# Mutating an antibody Fv against a BolA family regulator

The starting design is an antibody Fv modelled against a BolA family transcriptional regulator from Gammaproteobacteria. Nothing here has been assayed: the structures and the effects on binding are all computed predictions.

Target: MTDNEIIELIQAELPDARVRPDGEGCNFRIAVTSDAFVGKSLLQQHQILNRILKPALESGELHAVTYDTRTPDS

Starting design: VH: EVQLVESGGGLVQPGRSLRLSCTASGFTFFVYTISWVRQAPGKGLEWVAEIEIELRDYHTEYAESVKGRFTISRDDSKSIVYLQMNSLRTEDTALYYCTRSRPRPRGPSPELYQGMPVWGKGTTVTVSS VL: DIQMTQSPSSVSASVGDRVTITCRASQSISSYLNWYQQKPGKAPKLLIYAASTLRSGVPSRFSGSGSGTDFTLTISSLQPEDFASYFCQQNYSTPYTFGGGTKVEME

A model of the two together, with the target as the first chain:
Amino acid sequence: MTDNEIIELIQAELPDARVRPDGEGCNFRIAVTSDAFVGKSLLQQHQILNRILKPALESGELHAVTYDTRTPDS
Amino acid sequence: EVQLVESGGGLVQPGRSLRLSCTASGFTFFVYTISWVRQAPGKGLEWVAEIEIELRDYHTEYAESVKGRFTISRDDSKSIVYLQMNSLRTEDTALYYCTRSRPRPRGPSPELYQGMPVWGKGTTVTVSS
Amino acid sequence: DIQMTQSPSSVSASVGDRVTITCRASQSISSYLNWYQQKPGKAPKLLIYAASTLRSGVPSRFSGSGSGTDFTLTISSLQPEDFASYFCQQNYSTPYTFGGGTKVEME
Repeated sequence: MTDNEIIELIQAELPDARVRPDGEGCNFRIAVTSDAFVGKSLLQQHQILNRILKPALESGELHAVTYDTRTPDS
Repeated sequence: EVQLVESGGGLVQPGRSLRLSCTASGFTFFVYTISWVRQAPGKGLEWVAEIEIELRDYHTEYAESVKGRFTISRDDSKSIVYLQMNSLRTEDTALYYCTRSRPRPRGPSPELYQGMPVWGKGTTVTVSS
Repeated sequence: DIQMTQSPSSVSASVGDRVTITCRASQSISSYLNWYQQKPGKAPKLLIYAASTLRSGVPSRFSGSGSGTDFTLTISSLQPEDFASYFCQQNYSTPYTFGGGTKVEME
């Protein structure tokens, strides 16, 4: 998957999201800032992104993914 | 190279069926919405159908003129979209394009919804006695 | 269904002319409006989305404006490669209807 494909997929579900993918091949660190994370634990925030990226994780297009999630005020 | 290649067009009699295929390459197929748009000879563009991604439960939408007769489907493992066209009418005669777009962003975000930036070259369907 | 009324249906123009094409929606579509160019025998090409945002690689002589129901595509100085048909499309709600098209021709 390209950086742009990751951005477009996350922003389709979270339109306010600021998304910065960084990686090579199927290994990515993805920084995401969104209002959707307000009031949620770190685990819950990462579960939101795992749900969005599930088809890519299951297909192997993404293999090792690390999330850096933030609320807009952090 | 990003490509969409349509196939399966031809000459058929009214009341018959055809199945169109759209084969995608050069991009991650399962993260994009796929649509069919048709153009009758010498006429304008008509949106026909769309199919969403797995995350959106493969939701489909159809133009009223084809609803109940056409079925859009996709096979993400093969990077193919199909258009099953039943009960064909002379009015279905057109060049059929496959198009790629991003999934519609949730909520009011027009700047994120970029229309149809990728088109195939089309496949011709002629419905005639 | 949202009807898109496009005018004029054709324009005769010369290289260097300013060309204006309008598109009217039967109800408000906010800024969910796209513009496409189509040359004979070719697939449509997206020029503008979200009423006014130029797609990357589209020359700056193309501009879009409007919101709600009334939209305009402007070519500020027509070039030889701009003789083509132009279509608006709403993507506010399905079916994502197109306008009837405007043919821009030489002369």

Numbering runs sequentially along each chain. The contacts come from VH rather than VL, and they cover an acidic helix bearing target E5, E8, A12 and E13, plus a second patch from target I52 to E61.

In CDR-H1, VH T28, V31 and Y32 gather around target E5, while VH F30 lies against target P55, A56, S59 and E61. In CDR-H2, VH L55 touches target E13 and I52, VH R56 forms a salt bridge with E13, and VH E54 sits near the like-charged target E58. In CDR-H3, VH R102 holds the backbone of target E8, VH R106 pairs with target E13, and VH L112 rests on target P15. This design is the first reference, meaning the best so far.

## Candidate 1: VH Y32→R

Assuming the binder acquires VH Y32→R, the complex is predicted to be less stable. The tyrosine lies against target E5 and hydrogen-bonds to target E8, whereas arginine makes only a salt bridge to E8. An added positive charge looks attractive on an acidic helix, but it apparently does not pay for the lost ring packing.

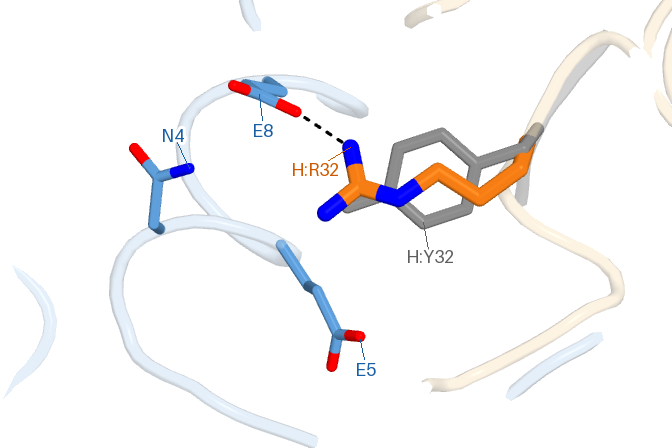
VH Y32→R beside target N4, E5 and E8, with the old side chain gray, the new one orange and target residues blue. Here and below, any dashes link polar atoms that lie close in one sampled model; a bond that most other predictions lack is treated as absent in the text.

## Candidate 2: VH T33→V

For VH T33→V, predicted binding shows a gain over the reference. Neither side chain makes steady contact with the target, but the neighbouring VH Y32 switches its hydrogen bond from target E8 to E5. Replacing a hydroxyl with a methyl may settle CDR-H1 differently, which would make the benefit indirect. V33 is carried forward.

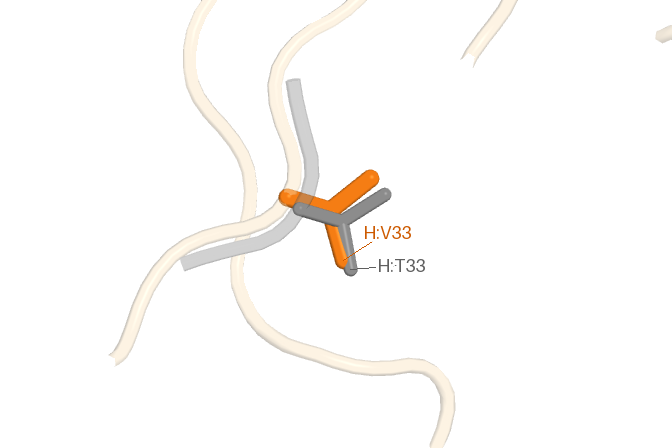
VH T33→V, with no target residue near enough to draw.

## Candidate 3: VH T28→S and R102→K

With VH T28→S and R102→K, predicted affinity falls sharply. Serine keeps the hydrogen bonding to target E5 and extends it to target E61, but lacks threonine's packing against target M1 and E61. Lysine still lies along target E8, without arginine's hydrogen bond to its backbone. VH Y32 also swings back from E5 to E8. Both conservative swaps give something up, and their costs cannot be separated.

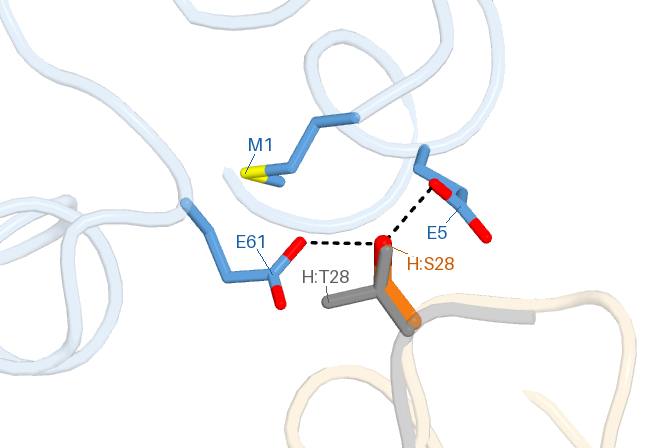
VH T28→S beside target M1, E5 and E61.

## Candidate 4: VH F27→W, R104→I and R106→E

Next is VH F27→W with R104→I and R106→E. Predicted call: greatly reduces binding. The variant cannot be placed reliably, so its contacts are unknown. In the reference, VH F27 and R104 only graze the target, while VH R106 forms a salt bridge with target E13. Putting an acid opposite that acid is a plausible cause, though it is not tested alone.

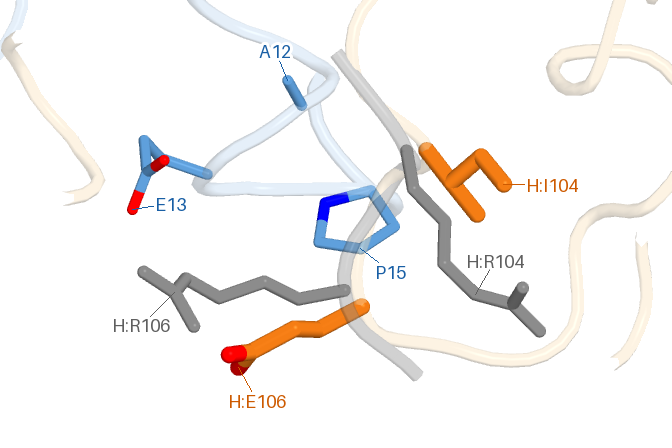
VH R106→E and R104→I laid onto the reference pose, near target A12, E13 and P15.

## Candidate 5: VH T28→G, R56→Y and P103→Y

If the binder takes on VH T28→G, R56→Y and P103→Y, the complex is expected to be far less stable. Again no dependable pose emerges. Glycine removes the side chain that meets target M1, E5 and E61, and tyrosine cannot replace the salt bridge from VH R56 to target E13. The compact VH P103, which rests on target A12, becomes a bulky aromatic. Any of these could contribute.

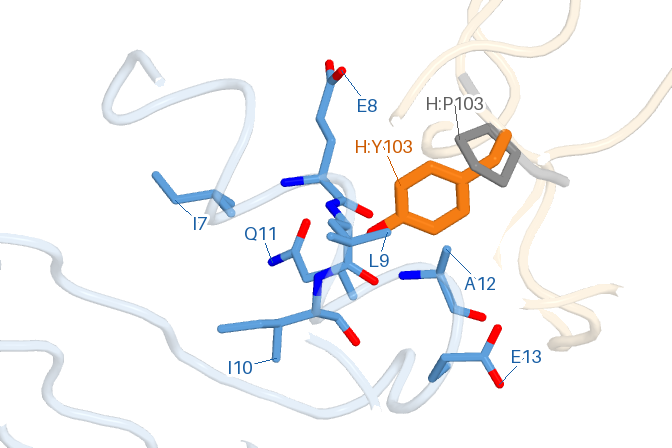
VH P103→Y laid onto the reference pose, beside target I7 through E13.

## Candidate 6: VH T28→H

Modelled binding for VH T28→H shows a large loss relative to the reference. Histidine retains threonine's contacts and adds packing on target E5 and a hydrogen bond to target E61, so the local contacts do not explain the result. One possible cost lies nearby, where VH Y32 loses its hydrogen bond to E5.

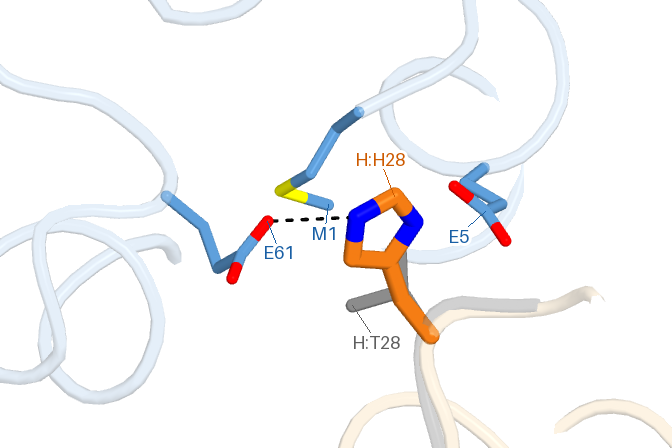
VH T28→H among target M1, E5 and E61.

## Candidate 7: VH P105→V

With VH P105→V, computed affinity drops steeply. Proline only brushes target Q11 and A12, while valine reaches target P15. However, proline also restricts the backbone, and its value may lie in holding CDR-H3 in shape. The bond from VH Y32 to target E5 disappears too, suggesting that the disturbance spreads beyond this loop.

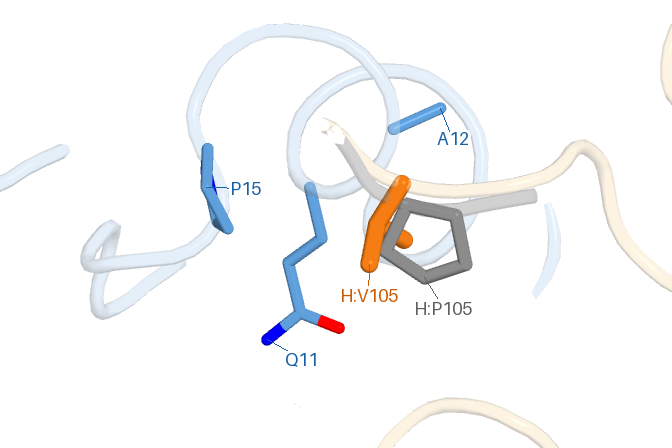
VH P105→V near target Q11, A12 and P15.

## Candidate 8: VH S109→G

For VH S109→G, the predicted call is much weaker binding. Serine makes glancing contact with target P15, and glycine makes no lasting contact at all. That difference seems too small for the outcome. Extra backbone freedom may loosen the loop, and VH Y32 again loses its bond to target E5.

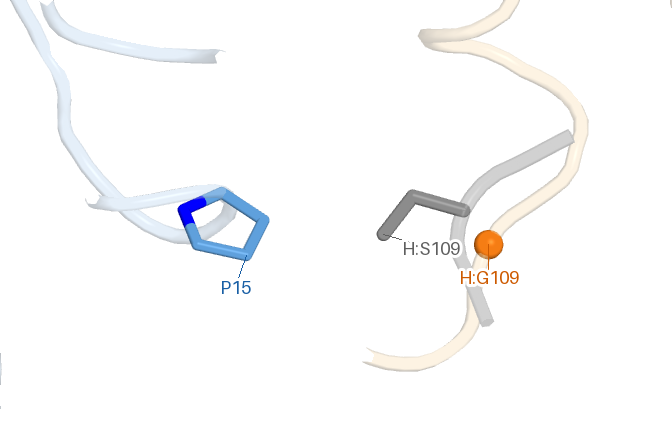
VH S109→G beside target P15.

## Candidate 9: VH F29→L, F30→L and E54→P

Assuming the binder acquires VH F29→L, F30→L and E54→P, the complex is predicted to be more stable. VH position 29 has no steady target contact either way. VH L30 keeps the nonpolar contacts with target P55 and A56 but leaves the polar S59 and E61. VH P54 settles against target P55, which the glutamate hardly reaches, and removes a negative charge near target E58.

Elsewhere, VH V31 picks up target M1, and VH T28 stops hydrogen-bonding to target E5. A closer nonpolar fit around P55 is a reasonable explanation, but the credit belongs to the set. All three mutations join V33 in the new reference.

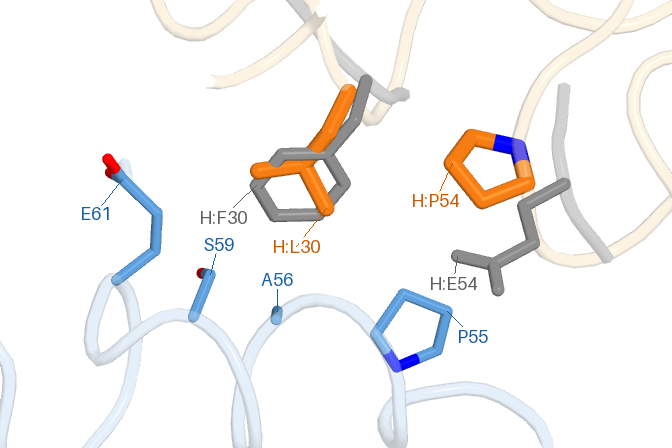
VH F30→L and E54→P beside target P55, A56, S59 and E61.

## Candidate 10: VH T28→L, R102→K and R104→F

For VH T28→L, R102→K and R104→F together, the predicted result is a large loss of binding. Leucine touches target M1 and E5 as well as E61, and phenylalanine, like the arginine before it, only skims target A12. Lysine again lacks the bond to the backbone of target E8. VH Y32 gives up both packing and hydrogen bonding at E5 and bonds to E8 instead. These losses probably outweigh leucine's wider contact.

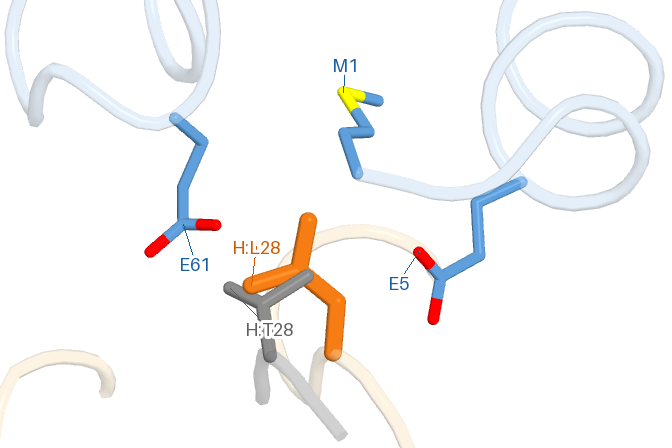
VH T28→L beside target M1, E5 and E61.

## Candidate 11: VH P105→L, R106→N and S109→V

With VH P105→L, R106→N and S109→V, expected affinity falls a long way. Leucine gains packing on target A12, and valine on target P15. Asparagine preserves the main-chain bond to A12 and bonds to the backbone of target E13, but it cannot supply the salt bridge. VH Y32 also loses its bond to target E5. The missing charge and the missing proline are both reasonable suspects.

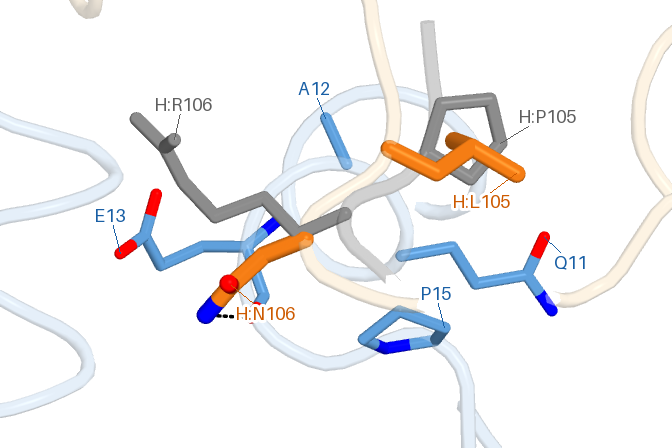
VH R106→N and P105→L near target Q11, A12, E13 and P15.

## Candidate 12: VH Y32→F

Now take VH Y32→F. Predicted call: reduces binding. The ring still lies against target E5, but without a hydroxyl it cannot hydrogen-bond to the carboxylate. This is the most direct evidence that the bond matters, although nearby packing also shifts: VH L30 leaves target A56, and VH V31 moves from target M1 to L9.

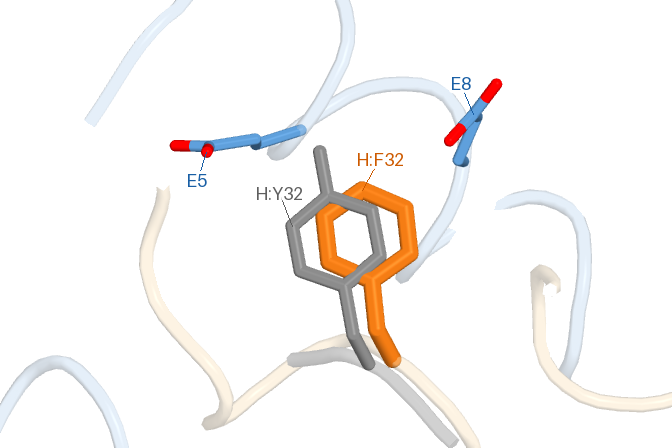
VH Y32→F beside target E5 and E8.

## Candidate 13: VH E52→G and S109→V

If the binder takes on VH E52→G and S109→V, the complex is expected to be more stable. Valine sits against target P15, offering the proline ring a nonpolar partner where serine scarcely touches it. VH position 52 has no steady target contact before or after, though removing an acid may help against this acidic surface.

Neither mutation is isolated. V109 also appears in candidate 11, so any benefit it brings can evidently be overwhelmed. Both G52 and V109 enter the reference.

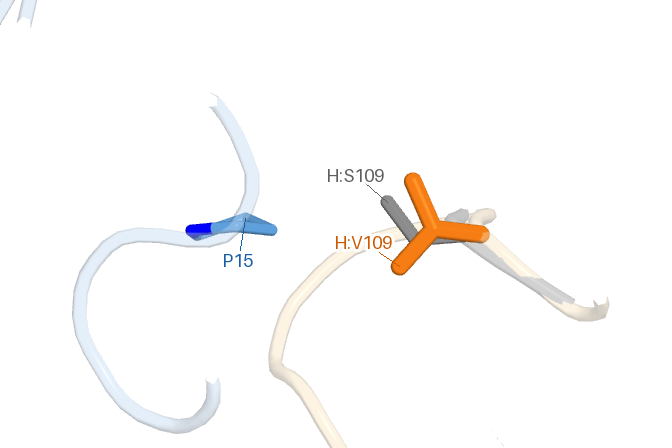
VH S109→V beside target P15.

## Candidate 14: VH V109→L

Computed binding for VH V109→L shows a loss relative to the reference. Both residues lie against target P15, so the contacts do not distinguish them. The shorter, β-branched valine may fit the space or restrain the loop better.

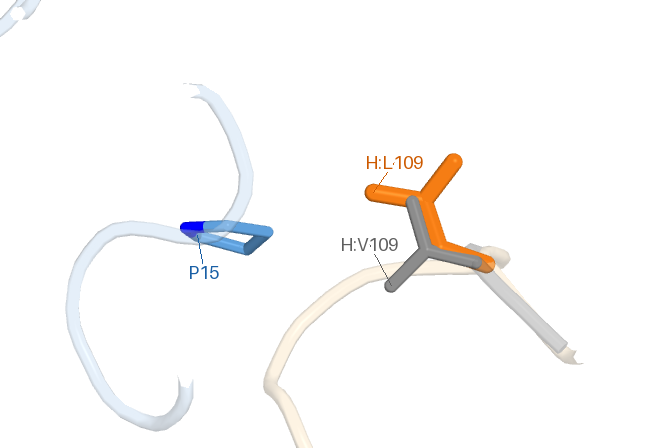
VH V109→L beside target P15.

## Candidate 15: VH P105→S, V109→P and Q114→Y

With VH P105→S, V109→P and Q114→Y, predicted affinity falls sharply. Serine makes only marginal contacts, and the new proline loses valine's hold on target P15. VH Y114 hydrogen-bonds to target E8, which glutamine only grazes. Meanwhile VH R102 loses its bond to the E8 backbone, and VH Y32 shifts its bond from target E5 to E8. The new contacts appear to be a poor trade for the old ones.

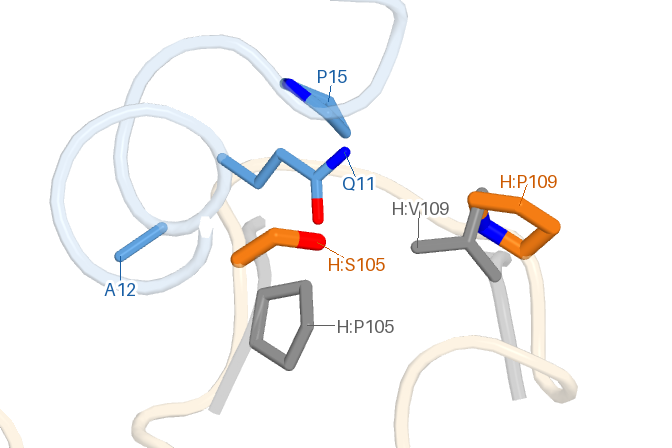
VH P105→S and V109→P near target Q11, A12 and P15.

## Candidate 16: VH R102→Y, P105→M and R106→K

For VH R102→Y, P105→M and R106→K, the predicted call is greatly reduced binding. The pose is too uncertain to assign contacts. The mutations replace the arginines that hold target E8 and E13, along with a proline that may shape the loop between them. Keeping a positive charge at VH position 106 is not enough in this combination.

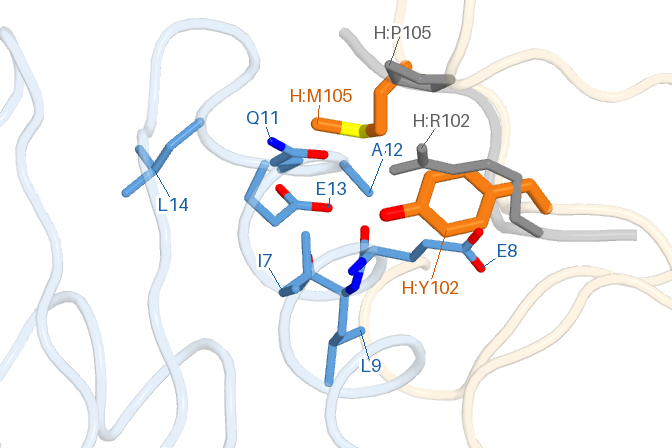
VH R102→Y and P105→M laid onto the reference pose, near target E8, Q11, A12 and E13.

## The resulting design and what the target favors

Candidate 13 is the best overall, carrying VH F29→L, F30→L, T33→V, E52→G, E54→P and S109→V, with VL unchanged. It is predicted to bind far better than the start, and its interface is modelled with confidence.

Final design: VH: EVQLVESGGGLVQPGRSLRLSCTASGFTLLVYVISWVRQAPGKGLEWVAEIGIPLRDYHTEYAESVKGRFTISRDDSKSIVYLQMNSLRTEDTALYYCTRSRPRPRGPVPELYQGMPVWGKGTTVTVSS VL: DIQMTQSPSSVSASVGDRVTITCRASQSISSYLNWYQQKPGKAPKLLIYAASTLRSGVPSRFSGSGSGTDFTLTISSLQPEDFASYFCQQNYSTPYTFGGGTKVEME

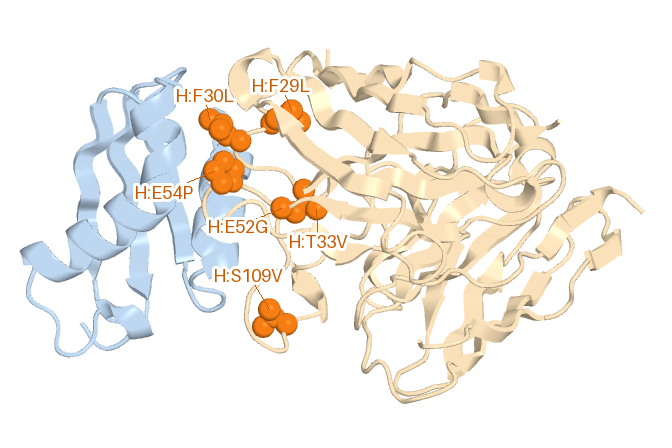
The whole final complex, with the target pale blue, the binder pale orange and side chains that differ from the start as orange spheres.

Along the acidic helix, the predictions favor a tyrosine at VH 32 that both packs against and hydrogen-bonds to target E5, helped indirectly by valine at VH 33. They also favor keeping VH R102 on target E8, and VH R56 and R106 on target A12 and E13, although these arginines are only ever replaced alongside other mutations.

On either side, the predictions favor modest nonpolar side chains against the target's prolines: VH L30 and P54 at target P55, and VH V109 and L112 at target P15. Threonine at VH 28 and proline at VH 105 are worth keeping, since every candidate that replaces either fares far worse.

The things to avoid, as modelled, are binder acids facing target glutamates, changes likely to loosen CDR-H3, and extra contacts that come at the expense of the bond between VH Y32 and target E5.